# Designing a minibinder against a gammaproteobacterial LysM domain-containing protein

Target sequence: MQNSNTSQQKISHIVKSGDTLWDIARKYKISTKQLAKWNGMAPGDMLHPGKTLVVWQESGVTSGVTKKLTYTVRNGDSLSLIASKFNVKVSDIGKWNSLNTKRYLQPGQKLKLYVDVTRLNASS

Starting binder: SDEEALREIRRLLRRARREPDDEELLKELMMKMYQMFGDADDVDEAEGYIMKYLDKGRNRKNLRKALDILQRLVDRQ

The predicted pose of the binder on its target:
């Protein structure tokens, strides 16, 4: 009804053998409780392969939601860790910064990141 | 039975402290906690810390906080 600038997208997830609500919730970065609620289930309920689950995700980005950041590499960082932190691909970091992904990062090195701020989880 | 379920949960809690990198173990623990306690706020809170541990740099403080929450819930039984 609301939030024409931020839309939710309905995703139909088909349960595979061995899936649990926990697996699917983690895949879509939602809580198990929320996923269960959308599907009229309890969080501990068993899933049968072939069942279709409804997942609601924010898929829309408003104008300007991709933000350029300059990140200063710290001791112990890797491209993989930085990519996970900002929800971007390692290959994209390489492209944006003309990096060979095999090389070590230097502390103090500055990286350009183009980050979708609507996907950043500020709580940690 | 509830007693059998609690015994298994206590076993999983002990194993999770010893094997913090075993994601399947943490998953099994959380599913059994939801089966035993439903959507209780403590279980949901602990899930949040476990997801943070697994997905955001494996900070052991987050795992410890989750396991302590679950342990206290189990110990009240």
């Amino acid at each position: 009804m609301q939030n024409s600038n931020t839309s939710q997208q309905k995703i139909s997830h088909i349960v595979k053998s061995g899936d649990t609500l926990w697996d699917i919730a983690r895949k879509y970065k939602i809580s198990t409780k929320q996923l269960a609620k959308w599907n009229g289930m309890a969080p501990g309920d068993m899933l049968h392969p072939g069942k279709t689950l409804v997942v609601w995700q924010e898929s829309g980005v408003t104008s300007g939601v991709t933000k350029k950041l300059t990140y200063t590499v710290r001791n112990g960082d890797s491209l993989s860790l930085i990519a996970s932190k900002f929800n971007v691909k390692v290959s994209d970091i390489g492209k944006w910064n003309s990096l060979n992904t095999k090389r070590y990062l230097q502390p103090g090195q500055k990286l350009k990141l183009y980050v979708d701020v609507t996907r950043l989880n500020a709580s940690s | 039975s509830d007693e059998e379920a609690l015994r298994e949960i206590r076993r999983l809690l002990r194993r999770a402290r010893r094997e913090p990198d075993d994601e399947e173990l943490l998953k099994e623990l959380m599913m059994k906690m939801y089966q035993m306690f439903g959507d209780a706020d403590d279980v949901d809170e602990a899930e949040g810390y476990i997801m943070k541990y697994l997905d955001k740099g494996r900070n052991r403080k987050n795992l410890r906080k989750a396991l302590d929450i679950l342990q206290r819930l189990v110990d009240r039984q």

All structures and outcomes here come from prediction, and none rests on a binding measurement.

## D44W

Binder D44, in helix 3, lies against target K33. Replacing it with tryptophan is expected to reduce affinity. The mutant cannot be placed reliably on the target, perhaps because a bulky, neutral ring suits the lysine's surroundings less than a carboxylate does. The starting binder remains the working design.

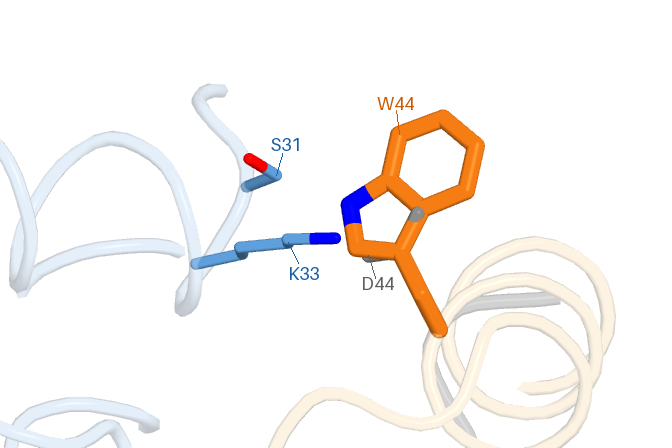
D44W near target S31 and K33, with the old side chain in gray, the new one in orange and target residues in blue. Dashes in these pictures mark polar contacts in a single prediction; the discussion ignores those that don't recur across predictions.

## E23I

In helix 2, binder E23 forms a salt bridge with target R26. With isoleucine here, the prediction is essentially unchanged, and the edit is not kept. I23 touches target W22 instead, while binder D55 gains a salt bridge to target K29, so the new contacts may offset the lost one.

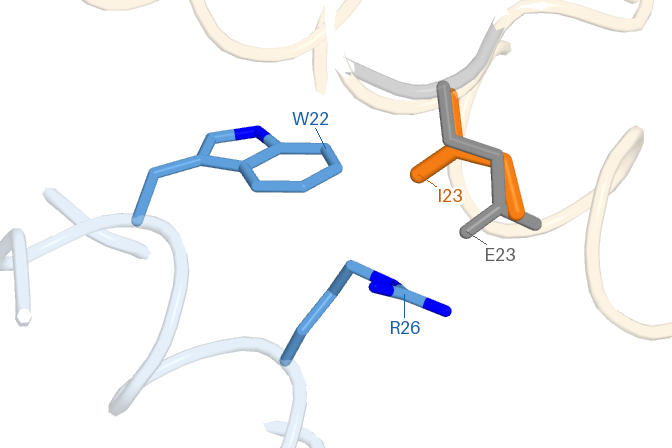
E23I beside target W22 and R26.

## M51F

Binder M51, in helix 3, rests against W22 and R26 of a target helix. The phenylalanine mutant comes out far ahead in the prediction and becomes the working design. F51 retains both neighbours and also reaches target A25. Its flat, rigid ring probably fills the space between tryptophan and arginine better than flexible methionine.

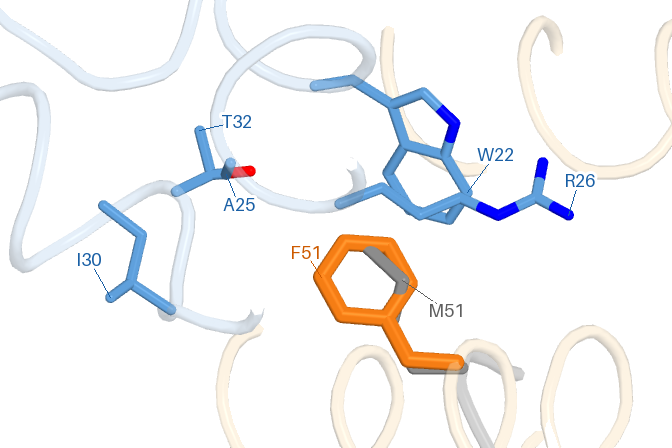
M51F with target W22, A25, R26, I30 and T32.

## K27I, M30H, E47T and F51H

All four binder residues touch target W22. In addition, K27 meets target T20 and pairs with D23, E47 hydrogen-bonds to T32, and F51 contacts A25 and R26. Together the edits are expected to reduce affinity sharply, and they are discarded. No dependable complex emerges. Remodelling so much of the tryptophan's surroundings may be responsible, but no single edit can be blamed.

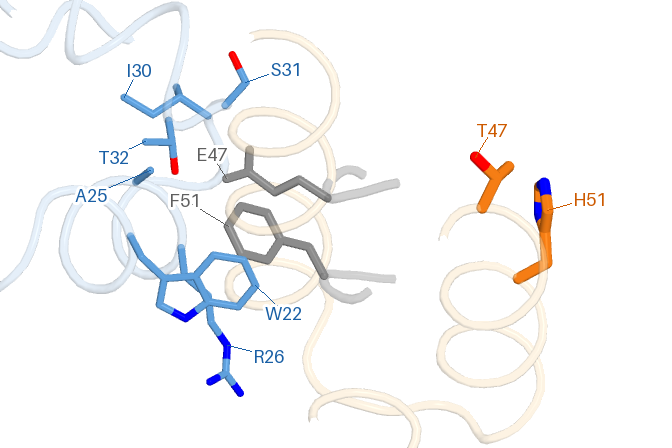
F51H and E47T, overlaid on the working design's pose, near target W22, A25, R26 and T32.

## K27P, D39S, D41P and D44Y

Binder K27 contacts target T20, W22 and D23, while binder D39, D41 and D44 gather around target K33. This mutant falls far behind in the prediction and is dropped. Its placement is uncertain. Prolines may disturb both helices, and the lysine loses its acidic neighbours, though these effects cannot be separated.

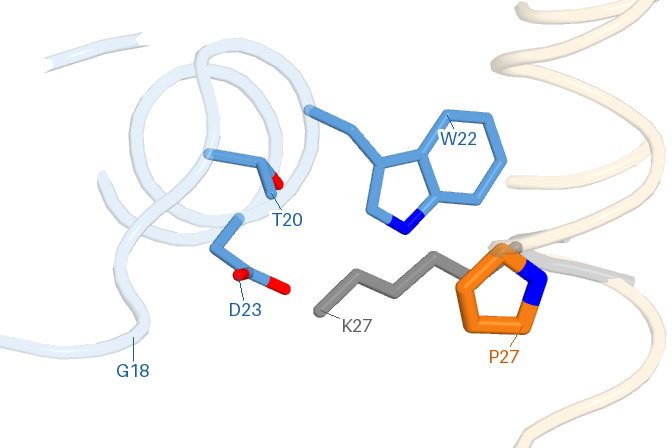
K27P, overlaid on the working design's pose, near target T20, W22 and D23.

## F51E

Binder F51 sits against target W22, A25 and R26. A large loss of affinity is predicted for glutamate, so phenylalanine stays. The model finds no convincing binding arrangement. Although glutamate could in principle pair with R26, the site appears to need a nonpolar surface more than a complementary charge.

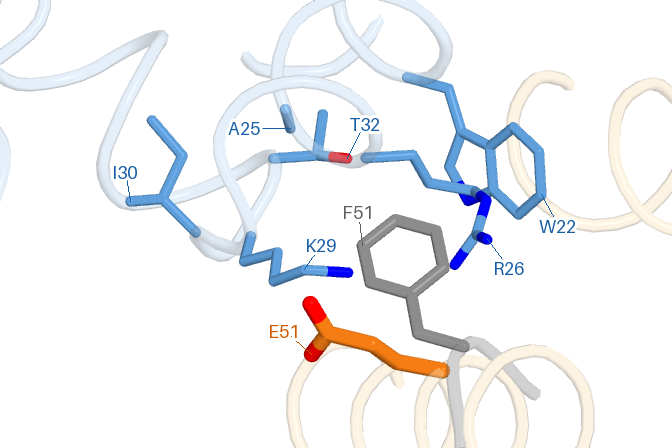
F51E among target W22, A25, R26, K29, I30 and T32.

## M30T

Binder M30, in helix 2, touches target W22. Threonine is expected to enhance affinity, and it joins the working design. T30 still meets the tryptophan, and binder Q35 recovers a hydrogen bond to the backbone of target G44 that was present in the starting complex. The shorter side chain may let the helix settle better, although the contacts do not establish this.

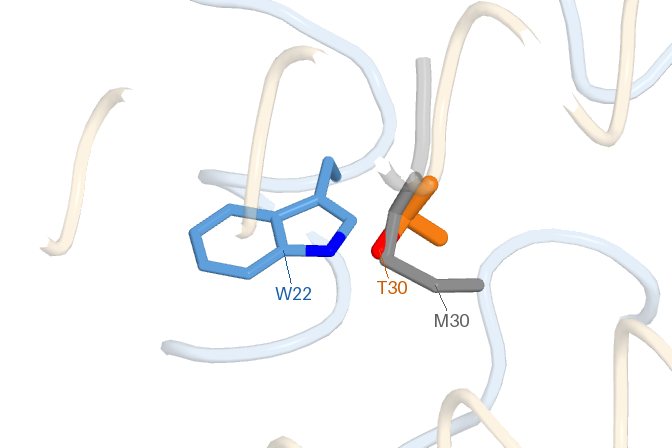
M30T next to target W22.

## D44E

In the working design, binder D44 hydrogen-bonds to target S31 and lies against K33. Lengthening it to glutamate leaves the prediction about level, and aspartate is retained. E44 keeps the hydrogen bond and adds a salt bridge to K33. Binder E47 gains contact with target S31 but leaves W22, and binder Q35 loses its bond to G44. These shifts may cancel, and either acid seems acceptable here.

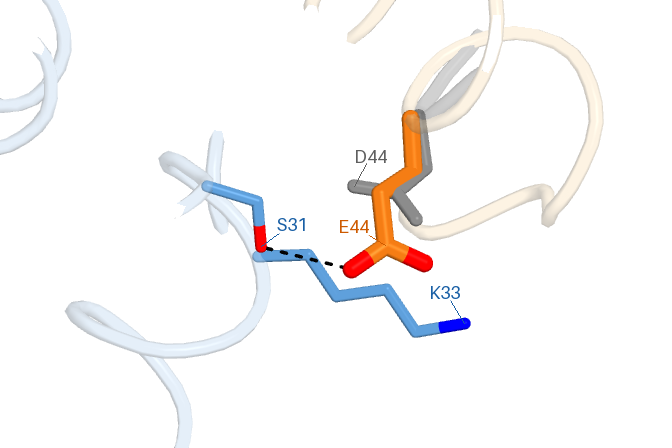
D44E beside target S31 and K33.

## Y34S

Binder Y34, in helix 2, spans target T32 and the loop residue P43. Serine comes out behind in the prediction and is not adopted. S34 touches only P43. Binder M31 shifts from target G44 to T20, K27 loses some contact with target D23, and E47 leaves W22. The large ring probably both covers this surface and steadies the binder's position.

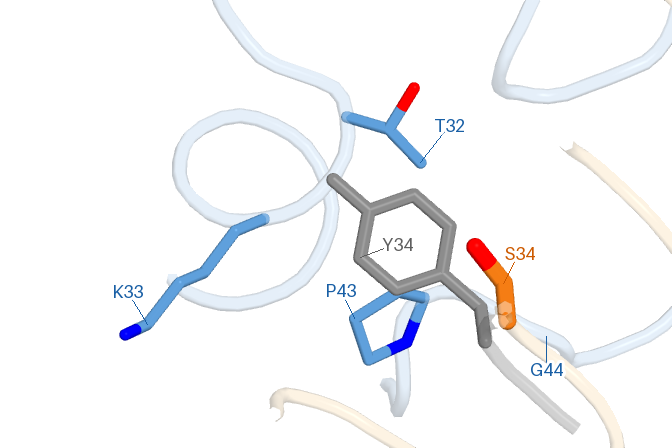
Y34S with target T32, K33, P43 and G44.

## D39M

In the loop between helices 2 and 3, binder D39 touches target K33 and P43 and hydrogen-bonds to K33 through its own backbone. Methionine is expected to reduce affinity, so it is set aside. M39 preserves these contacts and adds target K37, while binder E47 loses touch with W22. The contacts do not clearly explain the decline.

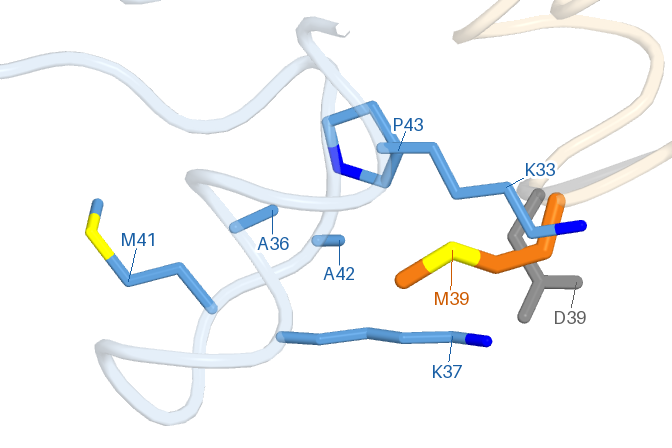
D39M near target K33, K37 and P43.

## F51L

Leucine next replaces the binder ring that lies against target W22, A25 and R26. The prediction puts this mutant far behind, and F51 is kept. L51 no longer reaches A25. Binder E47 gains a hydrogen bond to target W22 but loses its backbone bond and close fit to T32, and binder D55 sits less snugly against R26. Since both methionine and leucine trail phenylalanine, hydrophobicity alone seems insufficient, and the ring's size and shape probably matter.

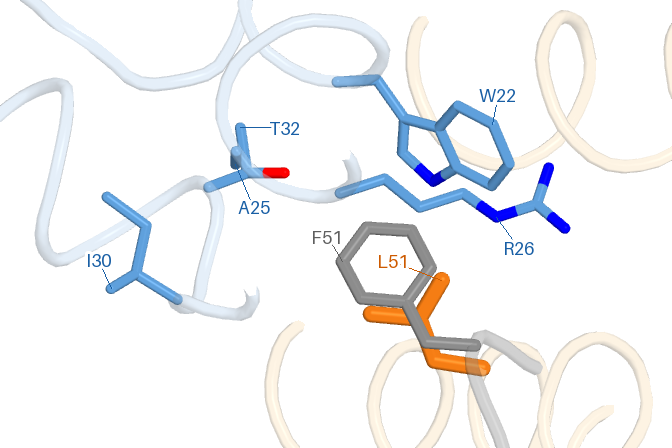
F51L with target W22, A25, R26, I30 and T32.

## K27V, G38I, E47I and L54W

Binder K27 meets target W22 and D23, G38 grazes P43, E47 contacts W22 and bonds to T32, and L54 touches W22 and R26. Predicted affinity drops steeply with these edits, and none is kept. The complex is too uncertain to interpret. Lost polar partners and added bulk are both plausible causes.

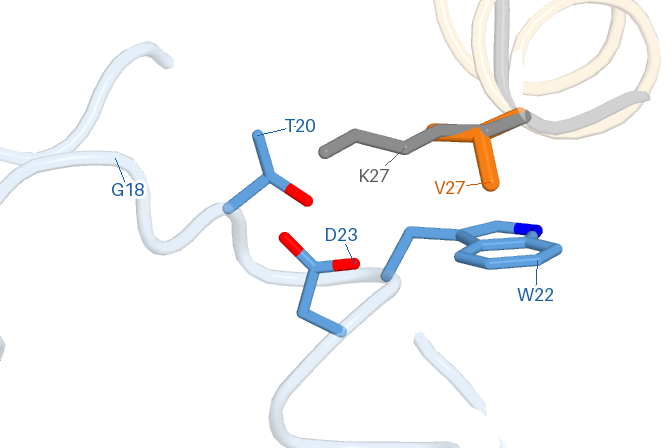
K27V, overlaid on the working design's pose, near target T20, W22 and D23.

## T30K, Y34M, D39N and D44E

Binder T30 touches target W22, Y34 covers T32 and P43, D39 meets K33 and P43, and D44 meets S31 and K33. The combination comes out far behind in the prediction, leaving the working design unchanged. No trustworthy placement is found. Because D44E alone was neutral, suspicion falls on the other edits or on their interplay.

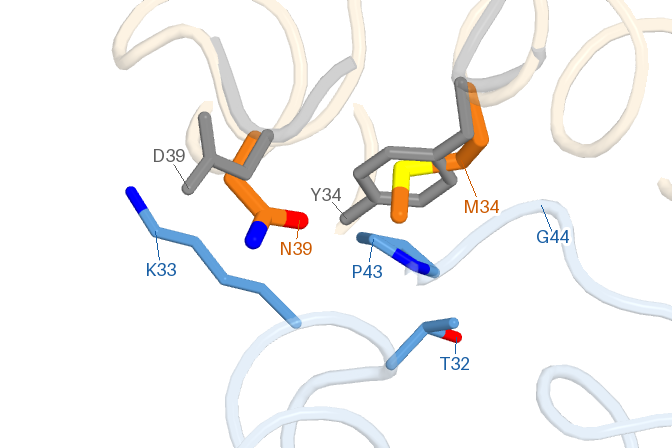
Y34M and D39N, overlaid on the working design's pose, near target T32, K33, P43 and G44.

## E47N

Binder E47, in helix 3, lies against target W22 and T32 and hydrogen-bonds to both the side chain and backbone of T32. Asparagine is expected to reduce affinity and is not retained. N47 hydrogen-bonds to W22 and T32, and binder D44 gains a bond to the K33 backbone, but the bond to the T32 backbone disappears. Glutamate's reach and charge probably suit the start of this target helix, where backbone NH groups tend to be exposed.

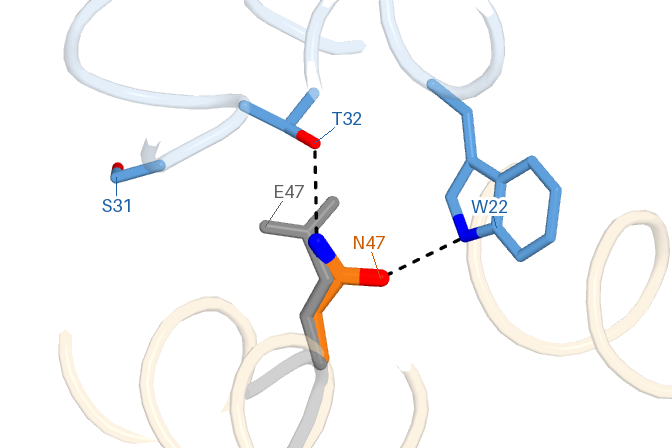
E47N with target W22, S31 and T32.

## D55G

Binder D55, in helix 3, lies alongside target R26 in a salt bridge. The glycine mutant trails in the prediction, so aspartate stays. G55 makes no lasting contact with the target. The missing charge pair is a likely cause, although glycine may also loosen the helix.

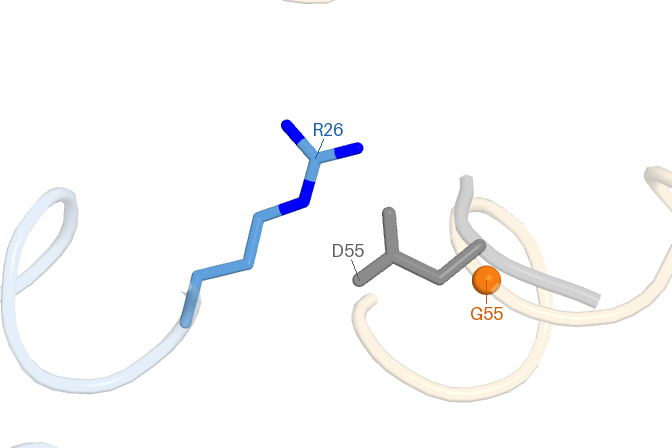
D55G beside target R26.

## Q35R, D39G, D42A and N59K

Binder Q35 touches target G44 and hydrogen-bonds to its backbone, and D39 meets K33 and P43. Binder D42 and N59 have no persistent target partners. This mutant comes out ahead in the prediction and becomes the working design. R35 preserves the G44 interactions, G39 keeps only the backbone bond to K33, and A42 and K59 still make no consistent contact. The contacts do not explain the gain, and no edit can be credited individually.

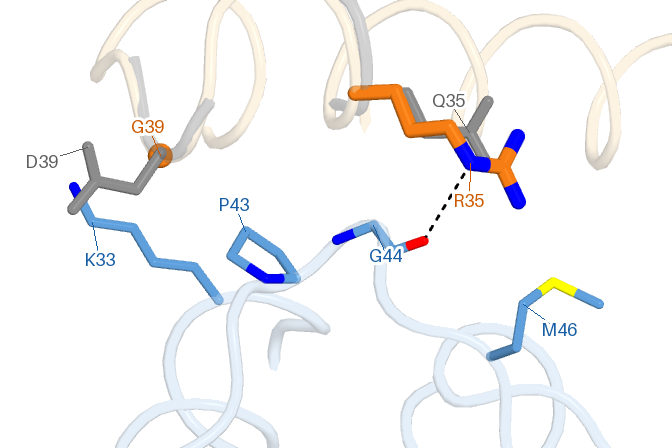
D39G and Q35R near target K33, P43, G44 and M46.

## R35A, D44T, E47K and I50V

Binder R35 bonds to target G44, D44 to S31 beside K33, and E47 to T32, while I50 only brushes W22. These edits are expected to reduce affinity greatly and are not carried forward. The binder's position becomes uncertain. Removing acids and adding a lysine near target K33 may be unfavorable, though the individual effects are unresolved.

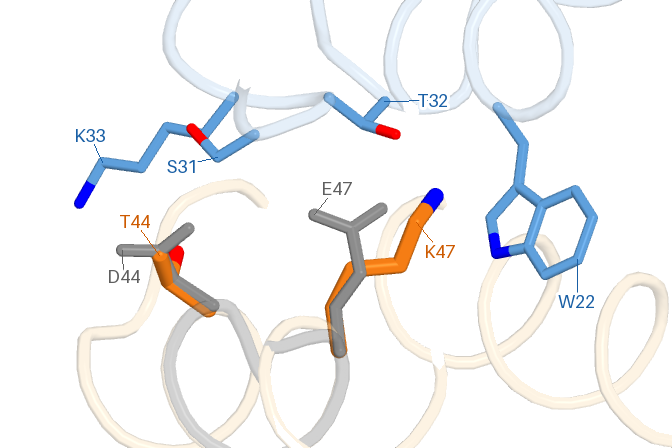
E47K and D44T, overlaid on the working design's pose, near target W22, S31, T32 and K33.

## The resulting design

The best design carries M30T, Q35R, D39G, D42A, M51F and N59K. It comes out far ahead of the starting binder in the prediction, with a confidently modelled interface.

Final sequence: SDEEALREIRRLLRRARREPDDEELLKELTMKMYRMFGGADAVDEAEGYIFKYLDKGRKRKNLRKALDILQRLVDRQ

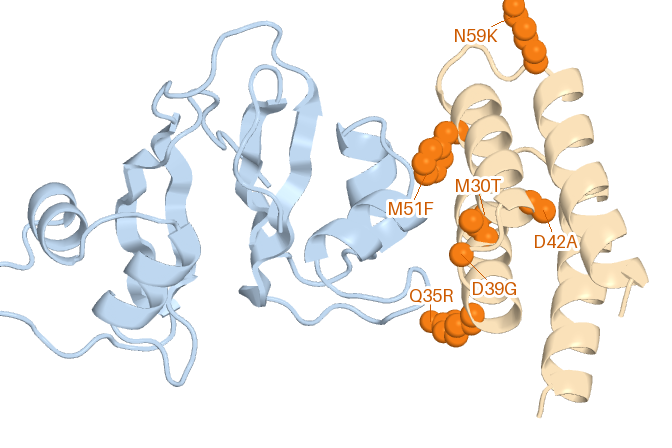
The final complex, with the target in pale blue, the binder in pale orange and side chains that differ from the start as orange spheres.

## What the target wants from a binder

The predictions favor, above all, phenylalanine at binder position 51, against target W22, A25 and R26. Binder K27, T30, M31 and L54 complete the surroundings of W22, with threonine preferred over methionine at 30. A large side chain such as Y34 appears to suit target T32 and P43.

Around this core, the predictions favor glutamate at binder position 47 for target T32, aspartate at 55 for R26, and either acid at 44 for S31 and K33. The modelled interface also pairs binder K27 with target D23, D41 with K33, and R35 with the G44 backbone, though these were never tested singly. The salt bridge from binder E23 seems replaceable, and position 39 can bond through its backbone alone.

The predictions argue against leucine or glutamate at binder position 51, tryptophan at 44, methionine at 39, and shortening the side chains at 34, 47 or 55.